A glutamate projects from an exposed β-strand of a GCN5-related N-acetyltransferase from Acidobacteriota, beside an arginine-bearing loop and the helix that follows it. This surface was the site for a ranked series of variants of a 119-residue nanobody. Every structure and binding effect described here was computed, and none was measured.

Target: MWRDMGRPASVLEAVNDAARVYFTAALPSGGYVGWLAEADGKIVGGGGVVISEWPGNPGSTLAKRAMILNMFVEPEYRRRGIARALMVAMIDWCKAQGFPSVGLHASDEGRPLYESLGFGPTNEMRLTL

Starting nanobody: QVQLQESGGGLVQAGGSLRLSCAASGYLSENNVMAWYRQAPGKEREFVAAITVGGSPDYADSVKGRFTISRDNAKNTVYLQMNSLKPEDTAVYYCAAFLYRDHRVRFYWGQGTQVTVSS

Computed backbone of the complex, before any changes:
């Protein structure tokens, strides 16, 4: 489950601007596909799949990879199956598009859900600079 | 707009059986999942079972082998047959529907029906 976090306004503005530029270009080109969850006549959650260019490897001939991100569910609607439904929709879509896999970066709160759907850790390592 | 109405709850002794029903009024999308969740006093709501329009079921581990979910698509009704009931199955049972269309999931809950299993 992705959650909103408070941060200094100047840092959030810089990050938001970069994300805004990316998604403005990605939406028309098909680099990002978003899903919305509706309840009680309003949007109560969402998520999306980012598609990026990636060198081909033995497990994929698409030269693209898919990553789930932007998962959110409004607090009063949590633990009602909405996040799972969004994940199922995005996974099914990725499968239908021919992706052999889809990745994400799991928060501690979201990990049990993702593991129940079959997600597992990989060998990816990260160095903080 | 979809409304969900549960029925069939009640008081039953341990080892007994109950059958819950949930009727959906309104239009369901072709791609949908109907499900049961439950919430015991002082606990968080938890998944019980779900079934696709094609009839493929999924169950929480705690109810596998005891509960059976089924649906009648002509009546837009989902059922939960609960056998070998235990006191820990005592909860309010909620029907849910997830309607998938055009990268959108519409989510509906029923009002719930009480199931009480006495020892």
């Amino acid at each position: 489950m992705w959650r909103d976090m408070g941060r200094p306004a100047s840092v959030l503005e810089a990050v938001n601007d970069a994300a805004r530029v990316y998604f403005t270009a990605a939406l028309p080109s098909g680099g990002y596909v978003g899903w919305l969850a509706e309840a009680d006549g309003k949007i109560v959650g969402g998520g999306g799949v980012v598609i990026s260019e990636w060198p081909g490897n033995p497990g994929s001939t698409l030269a693209k990879r898919a990553m789930i991100l932007n998962m959110f569910v409004e607090p009063e609607y949590r633990r009602r199956g909405i996040a799972r439904a969004l994940m199922v929709a995005m996974i099914d879509w990725c499968k239908a598009q021919g992706f052999p896999s889809v990745g994400l970066h799991a928060s501690d709160e979201g990990r049990p859900l993702y593991e129940s759907l079959g997600f597992g850790p990989t060998n990816e390592m990260r160095l903080t600079l | 707009q979809v409304q969900l109405q549960e029925s069939g709850g009640g008081l039953v002794q341990a080892g007994g059986s109950l059958r819950l029903s949930c009727a959906a009024s309104g239009y369901l999308s072709e791609n949908n999942v109907m499900a049961w969740y439950r919430q015991a006093p002082g606990k968080e709501r938890e998944f019980v079972a779900a079934i696709t329009v094609g009839g493929s079921p999924d169950y929480a581990d705690s109810v596998k082998g005891r509960f059976t979910i089924s649906r009648d698509n002509a009546k837009n009704t989902v059922y939960l047959q609960m056998n070998s009931l235990k006191p820990e199955d005592t909860a309010v049972y909620y029907c849910a529907a997830f309607l998938y269309r055009d990268h959108r999931v519409r989510f509906y809950w029923g009002q719930g029906t009480q199931v009480t299993v006495s020892s």

Residues are numbered sequentially along each chain, without an antibody numbering scheme. In the starting model, the binder's CDR3 lay along the target strand, with His103, Val105 and Phe107 forming backbone hydrogen bonds to target Leu36 and Glu38. Binder Phe98 and Tyr100 rested against the helix, while framework residues met target Arg79, Arg80 and Gly81. This was the first working design, and a candidate replaced the working design only by outranking it.

The first candidate carried Phe107Glu. The phenylalanine had lain against target Ala39, Arg80 and Ile82. The prediction was that this substitution may render the binder less potent than the working design. No reliable pose emerged, so lost aromatic packing was only a possible cause, and only for this sequence background.

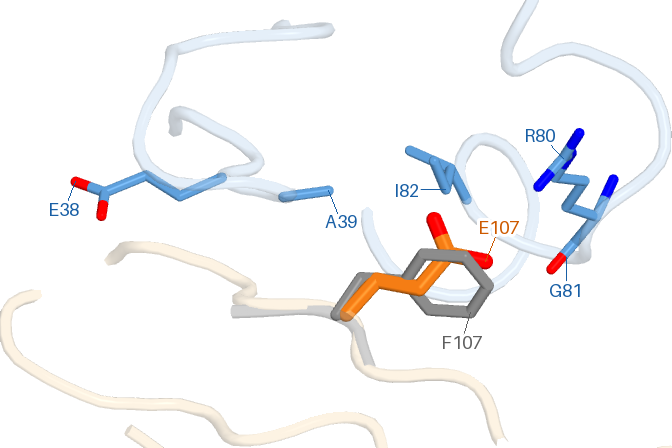
Phe107Glu is overlaid on the earlier pose near target Ala39, Arg80 and Ile82, with the old side chain gray, the new one orange and target residues blue. The close-ups each come from a single predicted structure, whose polar contacts are dashed; the description keeps to bonds found in a majority of the models.

Arg106Lys altered a residue that touched target Glu38 and formed a salt bridge with it. After the substitution, predicted affinity was about the same, and the working design kept its arginine. Lysine retained the contact without the salt bridge, suggesting that this ion pair contributed little.

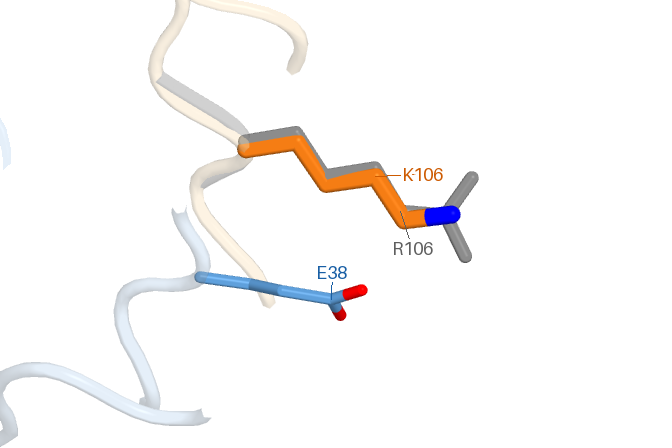
Arg106Lys is shown beside target Glu38.

The next candidate combined Asp58Leu, His103Asp and Arg104Leu. Asp58 had paired with target Arg84, His103 had touched target Val33, Trp35 and Trp93, and Arg104 had reached across target Leu36 to pair with Glu38. Together the substitutions were predicted to make the nanobody bind far worse. Its placement was uncertain, but removing salt bridges while putting a carboxylate against a hydrophobic patch was plausibly costly.

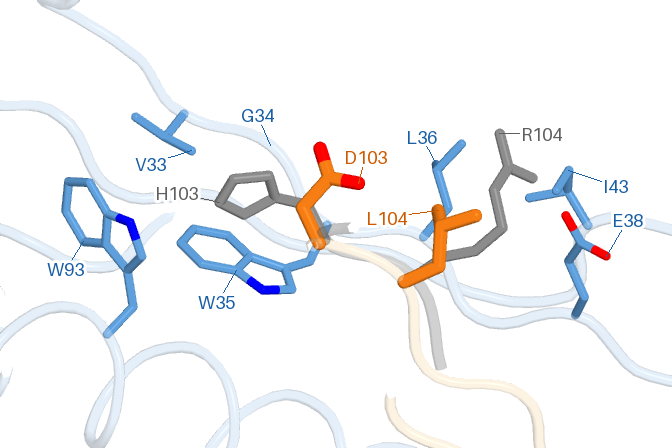
His103Asp and Arg104Leu are overlaid on the earlier pose near target Trp35, Leu36, Glu38 and Trp93.

Val105Ile enlarged a residue whose backbone bonded to target Leu36 and Glu38. Against the target, the isoleucine form was predicted to perform better, and it became the working design. It kept those bonds and reached target Ala85 and Leu86, probably filling space between strand and helix. Its neighbours also adjusted: binder Phe107, for example, left target Arg80 and met Ala37 and Ala85.

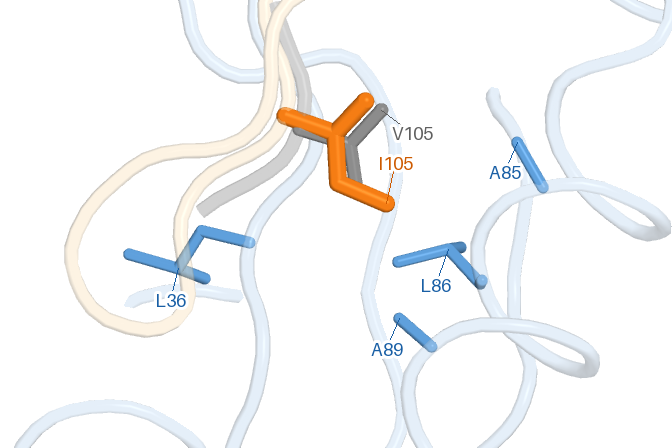
Val105Ile is shown with target Leu36, Ala85, Leu86 and Ala89.

Phe98Leu, Ile105Val and Phe107Arg were then made together. Each original residue touched target Ala85, with Ile105 also meeting target Leu86 and Phe107 meeting target Ala37 and Ile82. Relative to the working design, this was a far poorer binder in the prediction, and it had no dependable pose. Smaller hydrophobic side chains and a positive charge near target Arg80 could both have contributed.

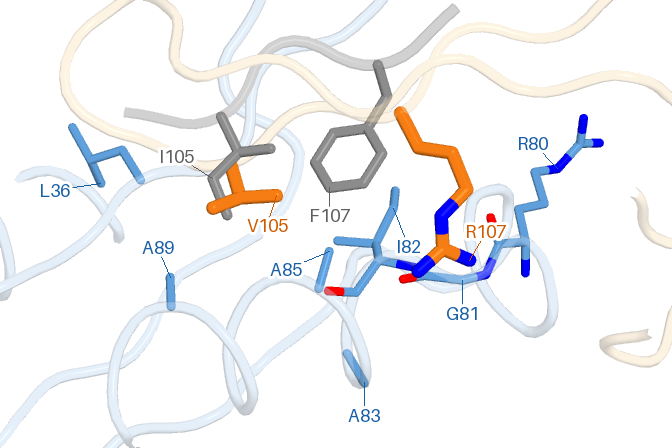
Phe107Arg and Ile105Val are overlaid on the earlier pose near target Leu36, Arg80, Ile82 and Ala85.

Another candidate joined His103Ser, Arg106His and Phe107Ser. His103 had touched target Val33 and hydrogen-bonded to Trp35, Arg106 had paired with target Glu38, and Phe107 had covered target Ala37, Ile82 and Ala85. With these substitutions included, the binder was expected to fall far short of the working design. It could not be placed reliably. Exchanging rings for serines may have removed too much packing, although the individual effects were inseparable.

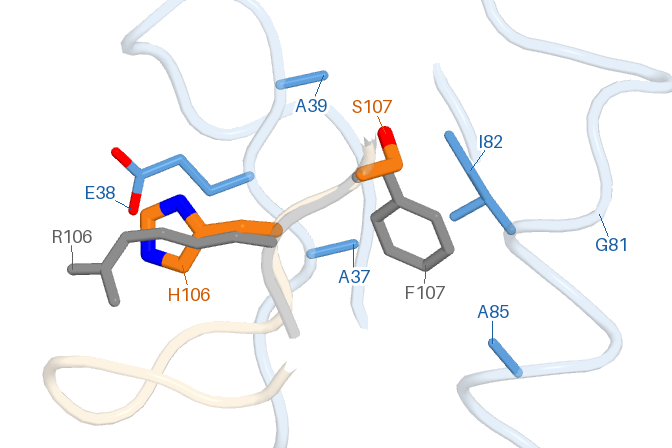
Phe107Ser and Arg106His are overlaid on the earlier pose near target Ala37, Glu38, Ile82 and Ala85.

Leu99Thr, Ile105Val and Phe107Glu came next. Leu99 had no persistent target contact, whereas Ile105 touched target Ala85 and Leu86, and Phe107 touched target Ala37, Ile82 and Ala85. The calculation indicated that the combination may render the binder more potent, and all three substitutions were carried forward. Glu107 formed a salt bridge with target Arg80 and touched Ala39, while Val105 fitted against target Ala37, Ala85 and Leu86. Binder Val33 and Phe47 gained contacts with target Val88 and Arg84, respectively, and binder Arg45 no longer sat near the like charge of target Arg80.

This sequence differed from the first candidate only by Leu99Thr, so the threonine made the difference when Glu107 was present. Thr99 had no persistent target contact either. It may have acted through the shape of CDR3, allowing the glutamate to reach its partner.

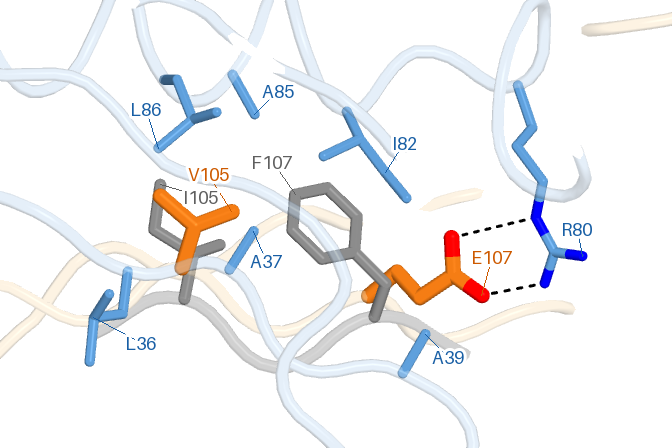
Ile105Val and Phe107Glu are shown with target Ala37, Ala39, Arg80, Ala85 and Leu86.

Arg104Trp replaced an arginine that lay along target Leu36 and formed a salt bridge with Glu38. After the substitution, computed affinity was far lower, and no trustworthy pose was obtained. Tryptophan cannot supply the charge, and its rigid ring may have fitted poorly where a flexible chain had been.

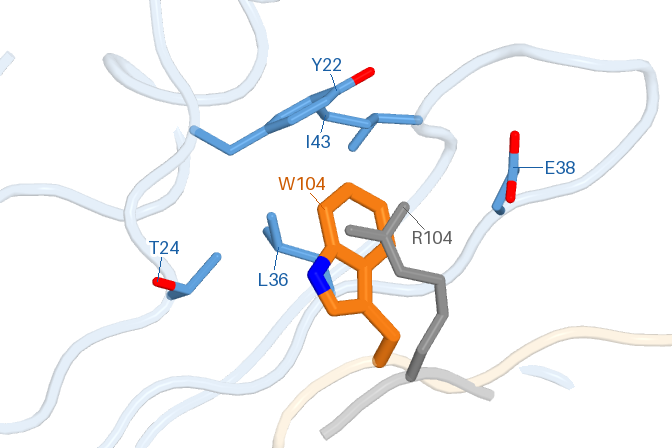
Arg104Trp is shown with target Leu36, Glu38 and Ile43.

Phe98Ile changed a ring that spanned target Arg80, Gly81, Ile82 and Ala85, where the loop enters the helix. The substitution was predicted to make the nanobody bind far worse. The new contacts could not be established, but a β-branched side chain probably could not reproduce the ring's broad, flat surface.

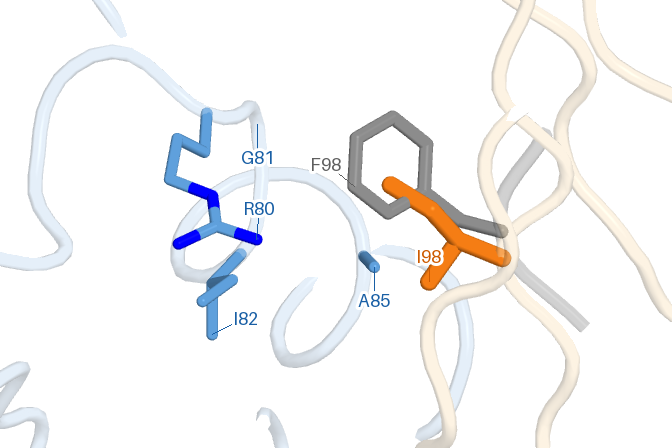
Phe98Ile is shown with target Arg80, Gly81, Ile82 and Ala85.

The following candidate contained Tyr100Phe, Arg106Lys and Glu107Leu. Tyr100 had rested on target Val88 and Ala89 and hydrogen-bonded to Asp92, while Arg106 and Glu107 had paired with target Glu38 and Arg80, respectively. This form performed far worse than the working design in predicted binding, and its pose was unresolved. Because Arg106Lys had been tolerated earlier, loss of the tyrosine hydroxyl or the glutamate charge seemed the likelier cause.

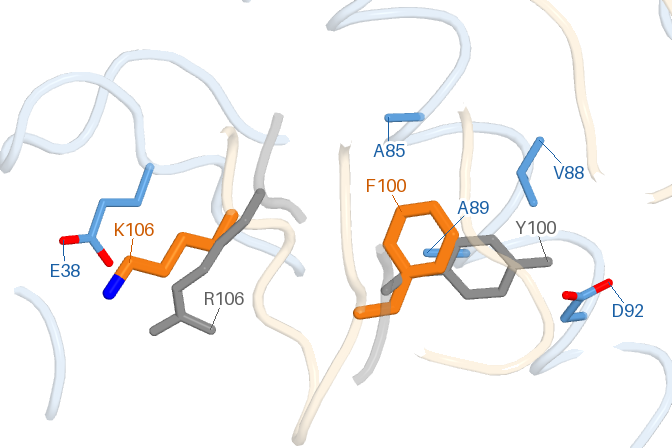
Tyr100Phe and Arg106Lys are shown with target Glu38, Val88, Ala89 and Asp92.

Asn31Asp was combined with Phe98Ile and Arg106Lys. Asn31, in CDR1, made no lasting target contact, Phe98 covered the start of the target helix, and Arg106 paired with target Glu38. Relative to the working design, the set made a far poorer predicted binder, with no credible placement. Phe98Ile had caused a large loss alone and could have sufficed here, so little could be inferred about Asn31Asp.

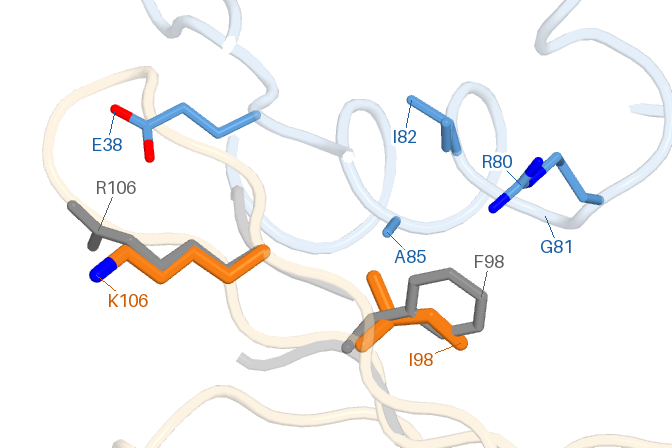
Phe98Ile and Arg106Lys are overlaid on the earlier pose near target Glu38, Arg80, Ile82 and Ala85.

Phe98Val put a smaller side chain in place of the ring over target Arg80, Gly81, Ile82 and Ala85. As long as valine was included, the binder was expected to underperform the working design by a wide margin. Val98 still touched target Gly81 and Ile82 but missed Arg80 and Ala85. Contacts shifted elsewhere too, with some gained and the salt bridge from binder Glu44 to target Arg79 among those lost. Together with the isoleucine result, this suggested that hydrophobicity could not replace the ring's reach and shape.

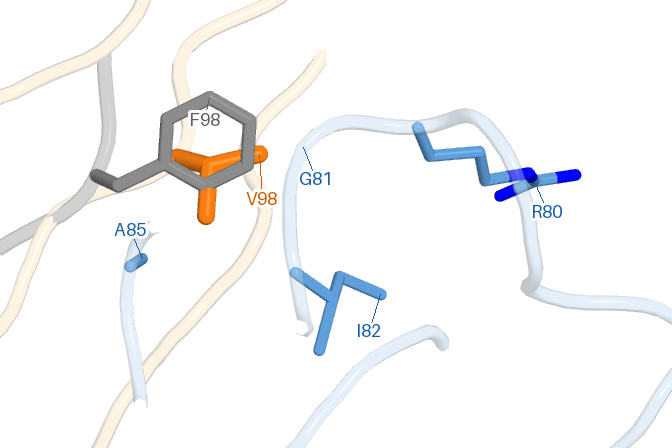
Phe98Val is shown with target Arg80, Gly81, Ile82 and Ala85.

Tyr100Asp, Arg104His and Val105Tyr were introduced together. Tyr100 had bonded to target Asp92, Arg104 had paired with target Glu38, and Val105 had sat among target Ala37, Ala85 and Leu86. After these substitutions, modelled affinity was far lower. Without a reliable pose, the possible explanations included repulsion from target Asp92, a lost salt bridge and crowding around binder position 105.

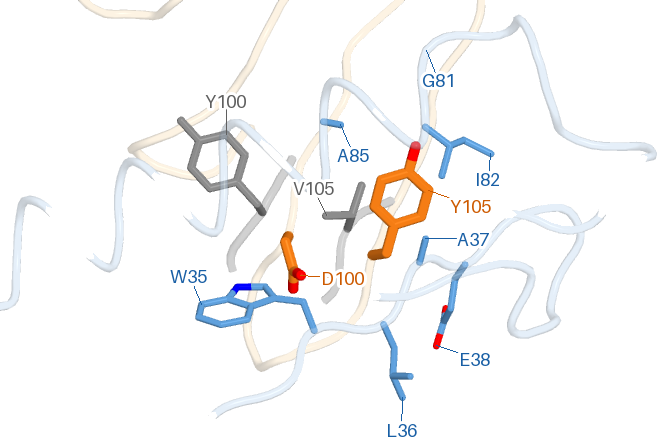
Val105Tyr and Tyr100Asp are overlaid on the earlier pose near target Leu36, Ala37, Glu38 and Ala85.

A further candidate carried Asp58Gly, Tyr100Val and Glu107Val. Asp58 had engaged target Arg84 and Ser116, while Tyr100 and Glu107 had bonded to target Asp92 and Arg80, respectively. The combination was predicted to make the nanobody bind far worse, and its position on the target was uncertain. None of the new side chains could make those polar interactions, which offered a reason without singling out a substitution.

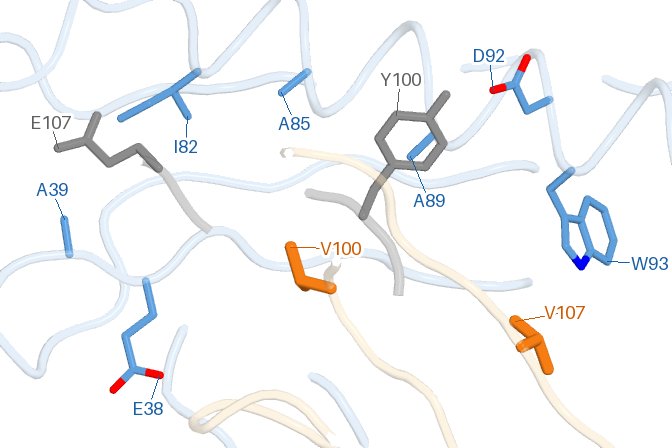
Tyr100Val and Glu107Val are shown with target Glu38, Ala39, Ala89 and Asp92.

Asp58Leu was then made alone. This CDR2 aspartate had formed a salt bridge with target Arg84 and a hydrogen bond with Ser116. Against the target, the leucine form was predicted to perform far worse than the working design. No dependable pose resulted, but since leucine is roughly similar in shape, the missing carboxylate was the likely cause.

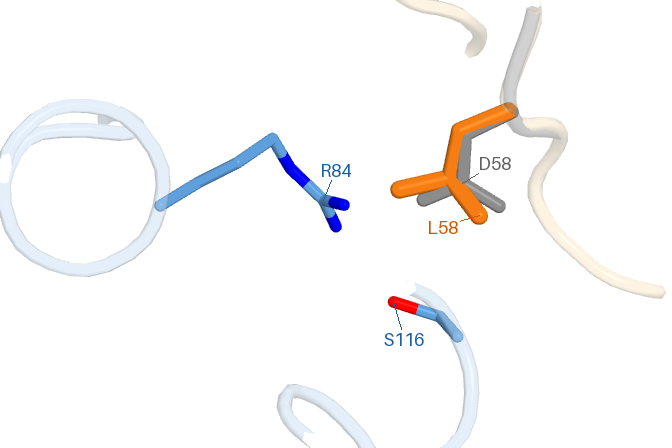
Asp58Leu is overlaid on the earlier pose beside target Arg84 and Ser116.

Val53Ser changed a CDR2 residue that had no sustained contact with the target. Relative to the working design, it made a better predicted binder and was carried forward. Ser53 likewise lacked a steady partner, but binder Thr52 now touched target Val88, and binder His103 gained a hydrogen bond to the backbone of target Gly34. The benefit was presumably indirect, and the contacts did not reveal how serine produced it.

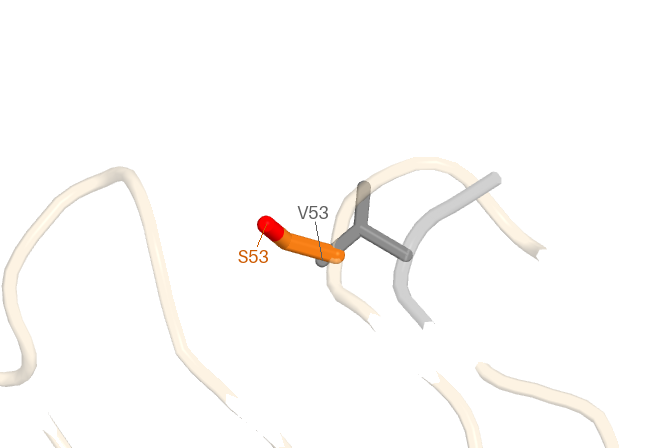
Val53Ser is shown with no target residue near enough to be drawn.

Arg104Leu replaced the arginine lying against target Leu36 and paired with Glu38. With leucine included, the binder was expected to underperform the working design, which therefore stayed unchanged. Leu104 touched target Leu36 and Ala37, but the salt bridge disappeared, as did the hydrogen bond from binder Asp58 to target Ser116. As with tryptophan, a hydrophobic side chain apparently could not compensate for the lost charge.

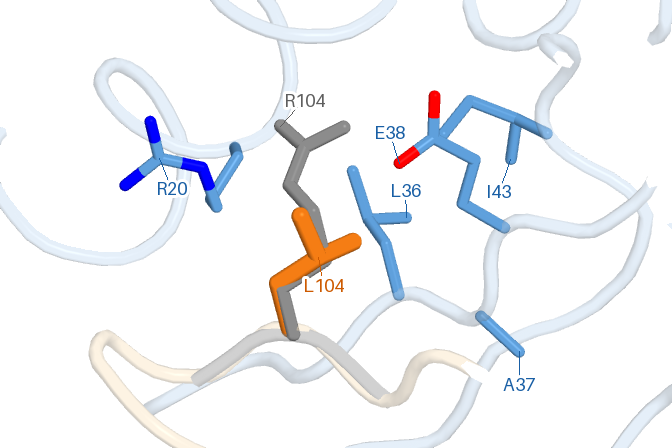
Arg104Leu is shown with target Leu36, Ala37, Glu38 and Ile43.

The best design overall differed from the start by Val53Ser, Leu99Thr and Phe107Glu. It ranked far above the starting nanobody in predicted binding, and its interface was modelled with confidence.

Final nanobody: QVQLQESGGGLVQAGGSLRLSCAASGYLSENNVMAWYRQAPGKEREFVAAITSGGSPDYADSVKGRFTISRDNAKNTVYLQMNSLKPEDTAVYYCAAFTYRDHRVREYWGQGTQVTVSS

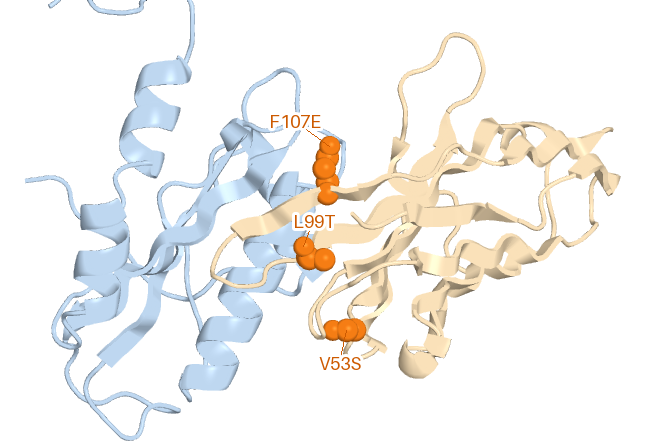
The final complex is shown with the target pale blue, the binder pale orange and the side chains that differ from the start as orange spheres.

For this target, the predictions favored a CDR3 whose backbone paired with target Leu36 and Glu38 while its side chains covered the adjacent helix. That meant an aromatic ring at binder position 98 and a compact aliphatic residue at 105, where isoleucine helped in the starting background and valine served in the final one. Binder Tyr100 against target Asp92 and binder His103 against target Trp35 were also retained, though both were changed only in combinations.

Around this core, the predictions favored complementary charges: binder Asp58 with target Arg84, binder Arg104 with target Glu38, and binder Glu107 with target Arg80, the last only when accompanied by Thr99. Lysine was tolerated at binder position 106 in the starting design, and serine was preferred to valine at 53, outside the direct contacts. The changes to avoid were aliphatic replacements for binder Phe98, hydrophobic replacements for Asp58 or Arg104, and combinations that removed several polar interactions at once.